The target was a YceI family protein from Chitinophagaceae, with the sequence: MKKIICSALLISGMVTGTYAQKFFTNKGTTQFYSSTPVEDIKATNKQTSALLNTDDKSLVCVMENTKFIFPKSLMQEHFNENYMESTKYPKSTFTGTYDQKIDASVNGKYNVTVSGKLSIHGVLKSVSMPATIEVKNGQIIGHCVFKVKTKDYNIKIPTLVVAKVAEDIQVTIDFIATKM

The starting binder was a 67-residue minibinder: SMTEAEARQLKADFEQEFRMEAEADGKVSDGILNAYLTMMEMKAGDYPETVQEFKDFVEEMKRKQAQ

The site lay mainly across the target's strands. Binder helix 2 covered a largely nonpolar patch, with M39 against target F24, S49, A50, V60 and V62, and M42 against target F24 and M180. Helix 1 ran along more polar ground, where binder D13 and D25 formed salt bridges to target K91 and K117. All structures and effects on binding described here were computed, and none was measured by experiment.

## Mutant 1: T38Q

The binder was changed by T38Q, and what followed was a large impairment of predicted binding. T38, on helix 2, had hydrogen-bonded to target K22 while resting against L51 and M180. The mutant could not be placed reliably on the target. Glutamine also forms hydrogen bonds, but its longer side chain may have been a poor fit for a space that suited compact threonine.

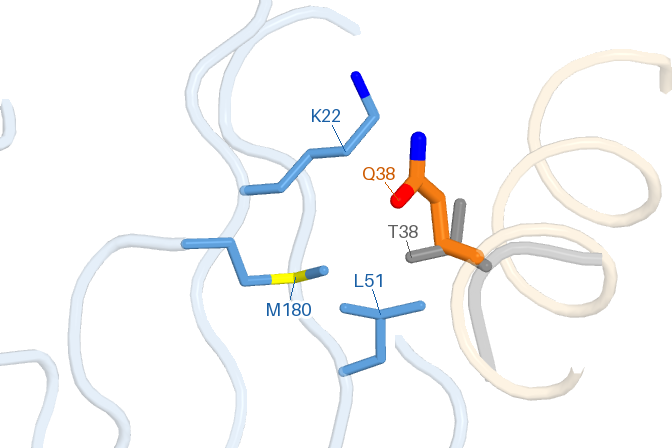
T38Q beside target K22, L51 and M180, with the old side chain gray, the new one orange and the target's residues blue. The close-ups each come from a single predicted structure, whose polar contacts are dashed; only those that persist from model to model count as bonds in the text.

## Mutant 2: E21D, D25E, M39F, M42L

With E21D, D25E, M39F and M42L in place, predicted binding was far weaker than for the starting design, and the binding position became uncertain. The acid swaps altered the reach of two helix 1 side chains near target K117. On helix 2, a rigid ring and a branched chain replaced the flexible methionines around target F24. Any of these could have spoiled the fit.

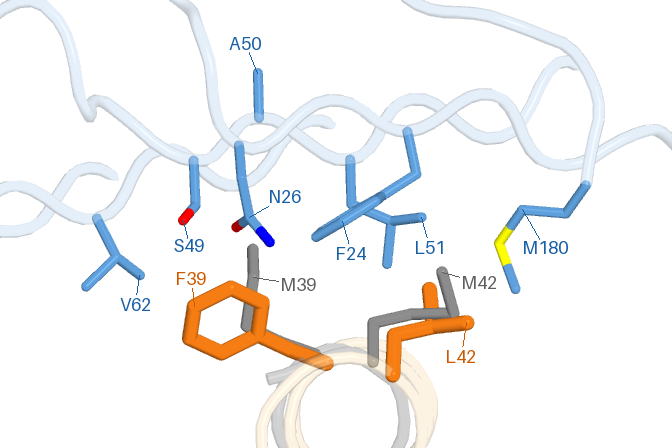
M39F and M42L laid onto the earlier pose, near target F24, S49, V62 and M180.

## Mutant 3: I32L, Y36F

Taken together, I32L and Y36F appeared to disfavor predicted binding strongly. Both helix 2 residues had lain against target T95, and Y36 had also hydrogen-bonded to it and touched V60. No dependable complex emerged. Phenylalanine lacks the hydroxyl needed for that bond, a plausible cost, although the altered branching at position 32 may also have mattered.

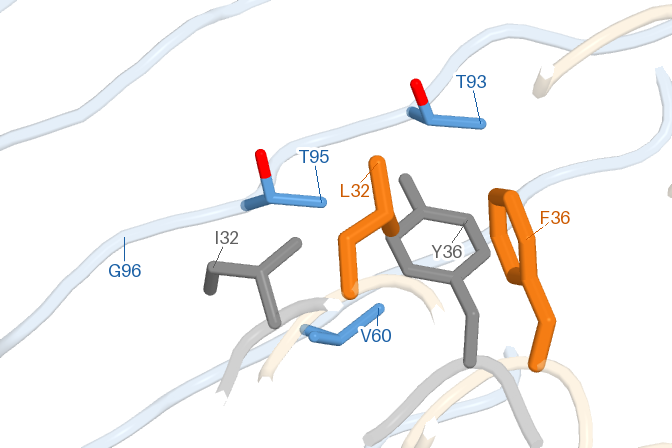
Y36F and I32L beside target V60, T93, T95 and G96.

## Mutant 4: Y36N

The single mutation Y36N brought a large enhancement of predicted binding. Asparagine gave up the ring's packing against target V60 and T95 but kept a hydrogen bond to T95. On helix 1, Q9 gained contact with target P90 and E17 settled against T93 and S119, while D13 lost its salt bridge to K91. A smaller polar residue may have let the helices seat differently. This mutant became the best design so far.

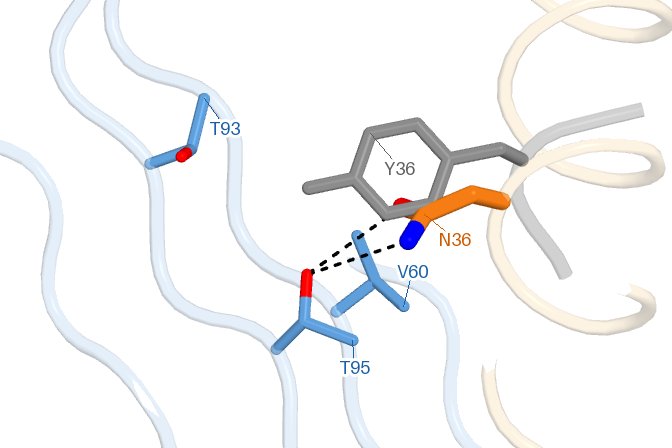
Y36N beside target V60, T93 and T95.

## Mutant 5: E21D, D25E, M39T, M42I

With E21D, D25E, M39T and M42I in place, binding was predicted to be far weaker than for the best design so far. No clear binding position was found. Threonine and isoleucine branch close to the backbone and probably could not match the methionines' reach across target F24 and its neighbors. The acid swaps near target K117, shared with mutant 2, were an equally possible cause.

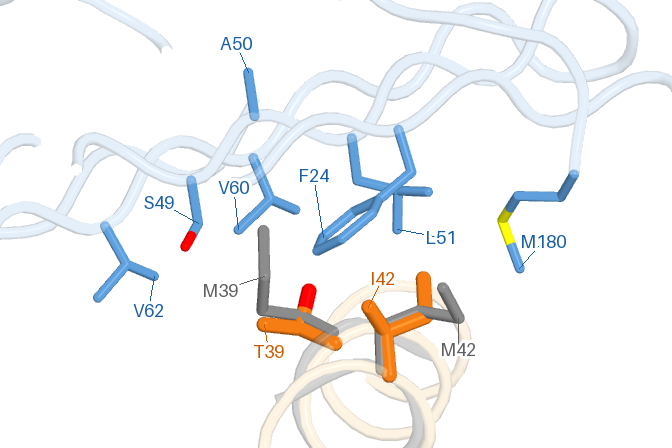
M39T and M42I laid onto the earlier pose, near target F24, L51, V60 and M180.

## Mutant 6: I32L, A35V

As a pair, I32L and A35V appeared to work strongly against binding in the model. Binder I32 had touched target T95 and G96, and A35 had only grazed L51, S58 and V60. Now L32 lay against target F24 and M180, and V35 against F24, S49, L51, V60 and V62, surfaces previously covered by the two methionines. Helix 2 had apparently slid along the site, perhaps because valine was too bulky for its original place.

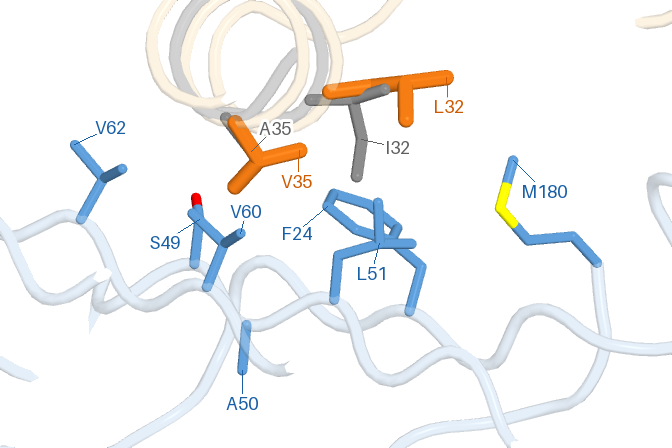
A35V and I32L with the old binder laid onto the new pose, near target F24, L51, V60, V62 and M180.

## Mutant 7: E21L

The binder was changed by E21L, and predicted binding suffered a large impairment. Leucine kept the glutamate's contact with target K117 and added one with L124. However, binder E17 lost its hold on target S119, and N36 its hydrogen bond to T95. In this setting, the added nonpolar contact seemed to come at the expense of nearby polar ones.

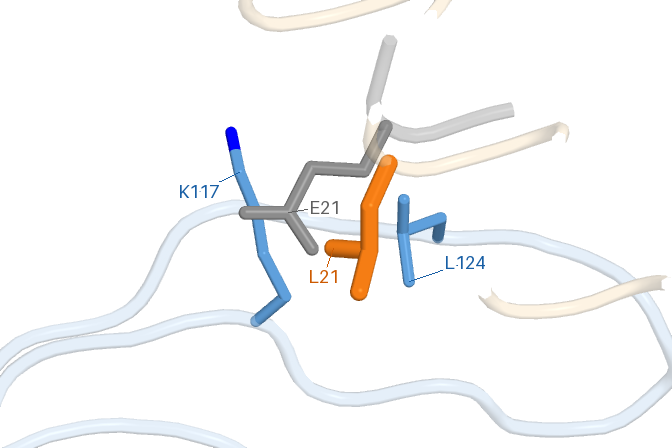
E21L beside target K117 and L124.

## Mutant 8: E6D, L10I, F14I, K43F

With E6D, L10I, F14I and K43F in place, predicted binding was far weaker, and the complex was poorly defined. Binder E6 had made no lasting contact, but L10 had leaned on target K91, F14 on V62, and K43 had hydrogen-bonded to S49. Reshaping two nonpolar contacts and removing a hydrogen-bond donor all at once left the cause unresolved.

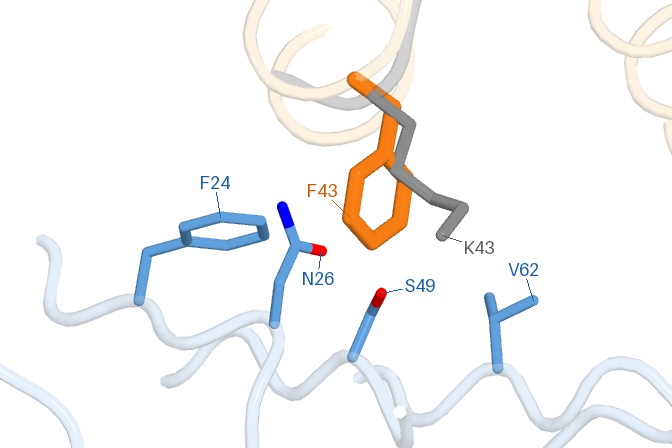
K43F laid onto the earlier pose, near target F24, N26, S49 and V62.

## Mutant 9: E21L, D30N, M42R, K43L

In combination, E21L, D30N, M42R and K43L appeared to disfavor predicted binding greatly. Binder L21 still touched target K117, position 30 made no steady contact, and R42 kept methionine's contacts with F24 and M180. L43 traded the hydrogen bond to target S49 for contact with V62, while E17 moved from target T93 and S119 to T95. Arginine's charge may have been unwelcome on the nonpolar patch, but E21L alone had already produced a large loss.

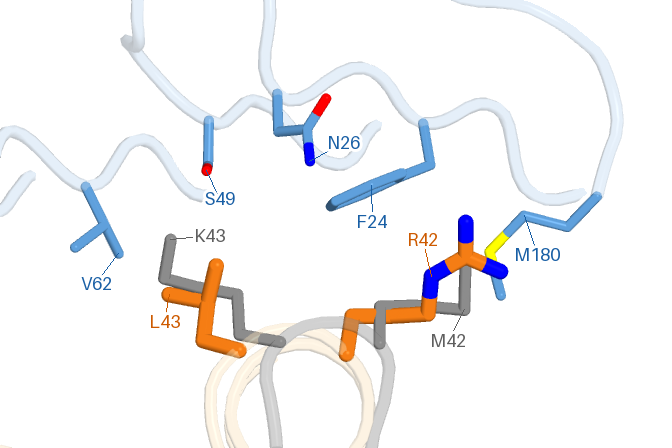
K43L and M42R beside target F24, S49, V62 and M180.

## Mutant 10: E17K, E21D

The mutations E17K and E21D led to a plain impairment of predicted binding. Binder K17 still lay against target T93 and S119 and reached L124, but lacked the glutamate's hydrogen bonds to the first two. Both K17 and D21 bonded to target T95, while N36 ceased to. Recovery of binder D13's salt bridge to target K91 apparently did not offset this rearrangement.

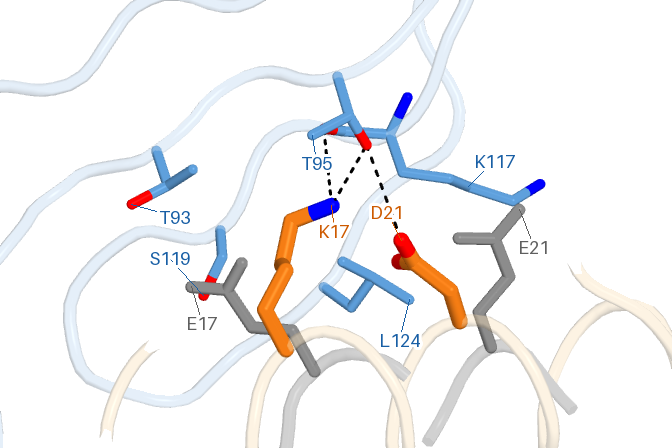
E17K and E21D beside target T93, T95, K117, S119 and L124.

## Mutant 11: E21D, A35L

With E21D and A35L in place, computed binding was far weaker than for the best design so far, and no trustworthy pose remained. Binder E21 had rested on target K117, and A35 had faced L51, S58 and V60. Since D21 had been compatible with a defined complex in mutant 10, suspicion fell on leucine, which may have been too large to let helix 2 lie close.

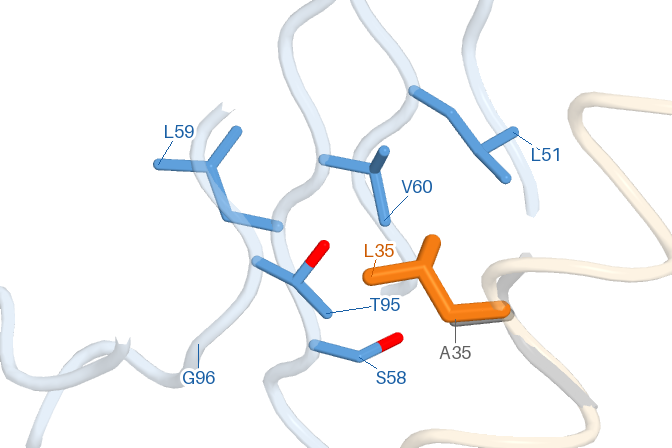
A35L laid onto the earlier pose, near target L51, S58, V60 and T95.

## Mutant 12: E6D, E17V

Taken together, E6D and E17V appeared strongly unfavorable for predicted binding. Binder D6 merely brushed target P90 and K91. Valine could not make E17's hydrogen bonds to target T93 and S119, and lay against T95, K117 and L124 instead. Binder F14 moved from target V62 to V60, and D25 lost its salt bridge to K117, suggesting that helix 1 had slipped.

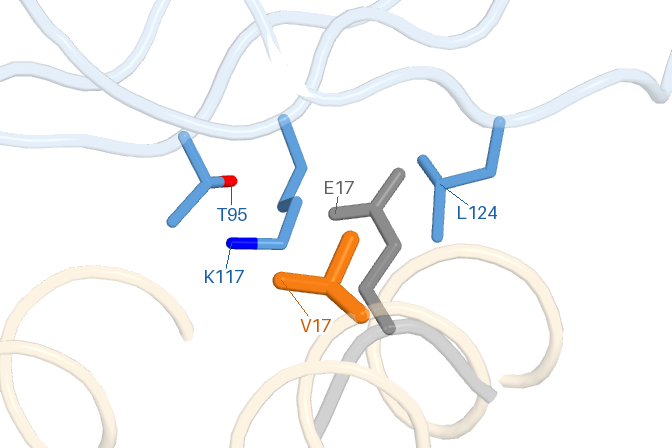
E17V with the old binder laid onto the new pose, near target T95, K117 and L124.

## Mutant 13: E21L, K43L

The binder was changed by E21L and K43L, with a large impairment of predicted binding. L21 again touched target K117 and L124, and binder E17 packed less against target S119. L43 stayed beside target S49 but could not hydrogen-bond to it. Because E21L alone had also fared very poorly, this revealed little about K43L.

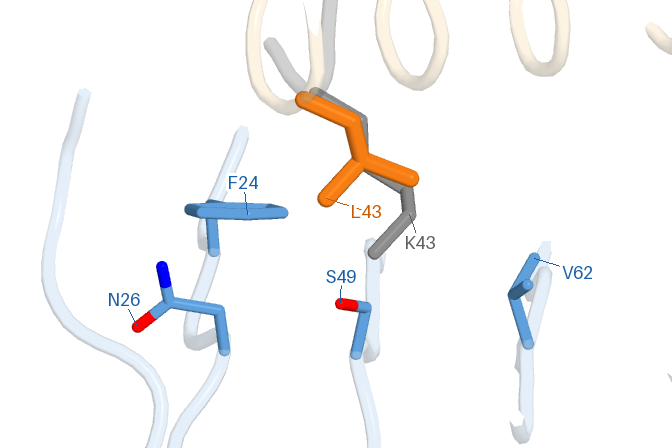
K43L beside target F24, N26, S49 and V62.

## Mutant 14: E17L

With E17L in place, predicted binding was weaker than for the best design so far. Leucine only skimmed target T93, S119 and L124, where glutamate had hydrogen-bonded to the first two. Binder T38 also lost its bond to target K22, although D13 regained its salt bridge to K91. Here, polar contacts seemed to have been surrendered for little packing in return.

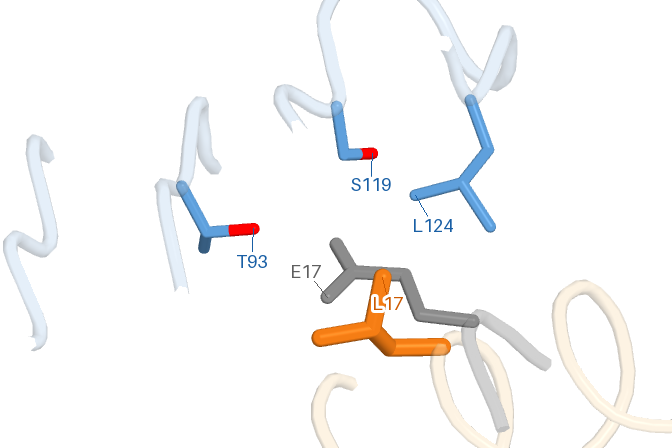
E17L beside target T93, S119 and L124.

## Mutant 15: E6Y, K43L

Jointly, E6Y and K43L appeared to favor predicted binding. Where binder E6 had made no lasting contact, tyrosine reached target P90 and E64 and hydrogen-bonded to the latter. L43 left target S49 for nonpolar V62. Binder Q9 bonded to the backbone of target K88 and D13 paired with K91 again, though F14 lost V62 and E17 lost T93. Extending the interface may have helped, but neither mutation was tested alone. Both were carried forward in the new best design so far.

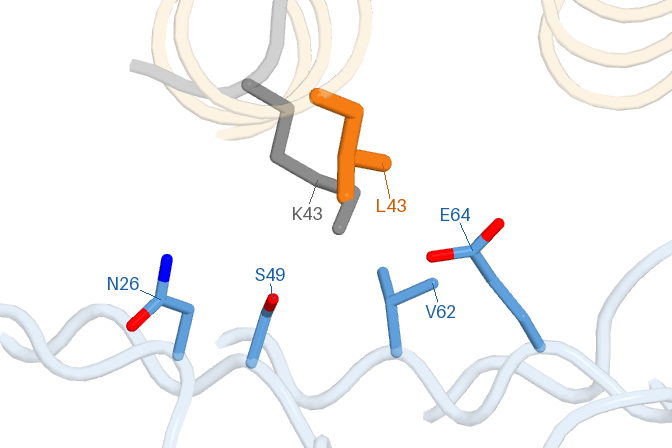
K43L beside target N26, S49, V62 and E64.

## Mutant 16: E17L, F18L, E21L, N36Y

The mutations E17L, F18L, E21L and N36Y produced a further enhancement of predicted binding, and all were kept. L17 exchanged a salt bridge to target K91 and a hydrogen bond to S119 for packing against T93. L21 spread from target K117 to T95 and L124, and the restored Y36 lay against V60 and T95 while hydrogen-bonding to T95. Position 18 made no steady contact before or after. Binder F14 regained target V62, but Y6 lost E64 and P90.

E17L and E21L had each lowered predicted binding alone, and tyrosine had earlier fared much worse than asparagine. Together they may have formed a continuous nonpolar surface over the target's threonines, though F18L or the mutations inherited from mutant 15 could also have contributed.

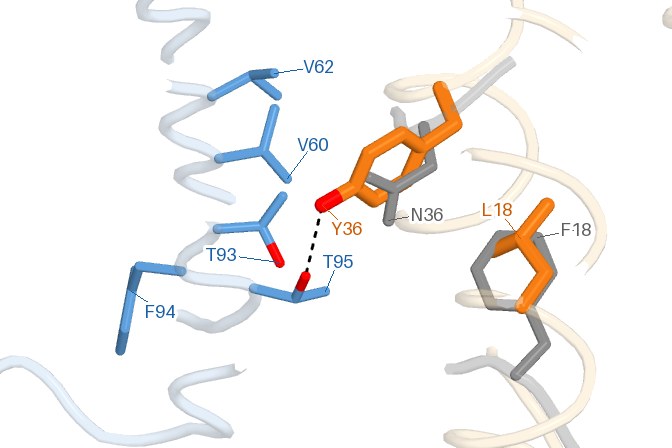
N36Y and F18L, shown with target V60, V62, T93, F94 and T95.

## Mutant 17: Q9K, A24R, Y36F, M39I

With Q9K, A24R, Y36F and M39I in place, predicted binding was far weaker than for the best design so far, and the binder's placement was unreliable. Binder Q9 had lightly touched target P90, and binder A24 target K117 and L124, so the new positive charges entered a region bearing lysines. Y36F removed the hydroxyl that bonded to target T95, and M39I shortened the side chain covering F24, S49 and A50. Their effects could not be separated.

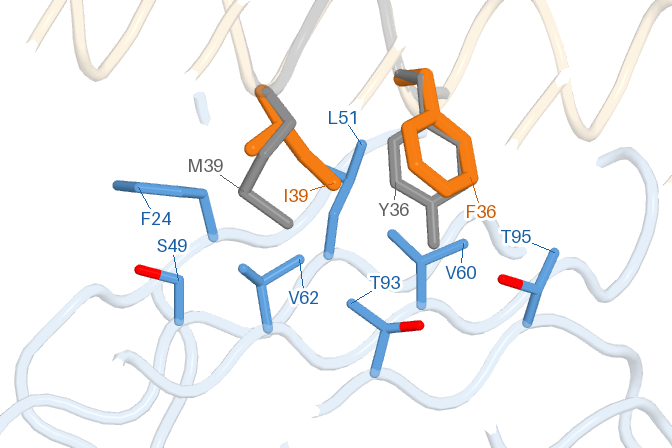
M39I and Y36F laid onto the earlier pose, near target F24, S49, V60 and T95.

## What the target favored

The best design overall was mutant 16, with a confidently modelled interface and far stronger predicted binding than the start. It differed from the start by E6Y, E17L, F18L, E21L and K43L, giving the sequence: SMTEAYARQLKADFEQLLRMLAEADGKVSDGILNAYLTMMEMLAGDYPETVQEFKDFVEEMKRKQAQ

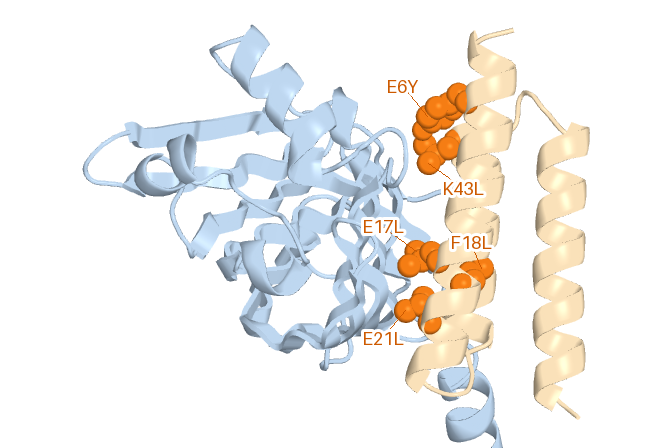
The final complex, with the target pale blue, the binder pale orange and side chains that differ from the start as orange spheres.

On helix 2, the predictions favored methionines at 39 and 42 over the patch around target F24, isoleucine at 32 against T95, and alanine at 35, close to V60. Mutants replacing any of these fared poorly, though always with other changes present. Position 38 favored compact threonine over glutamine beside target K22. Position 36 did best with tyrosine or asparagine, depending on context, both able to hydrogen-bond to target T95.

On helix 1, the favored design kept L10 against target K91 and F14 against V62, with aspartates at 13 and 25 facing K91 and K117. Between them, L17, M20 and L21 covered target T93, T95 and L124. The predictions argued against added bulk at 35, branched replacements for the methionines, phenylalanine at 36, and exchanging either glutamate at 17 or 21 for leucine in isolation. Those leucines were favored only as part of a joint change that included tyrosine at 36.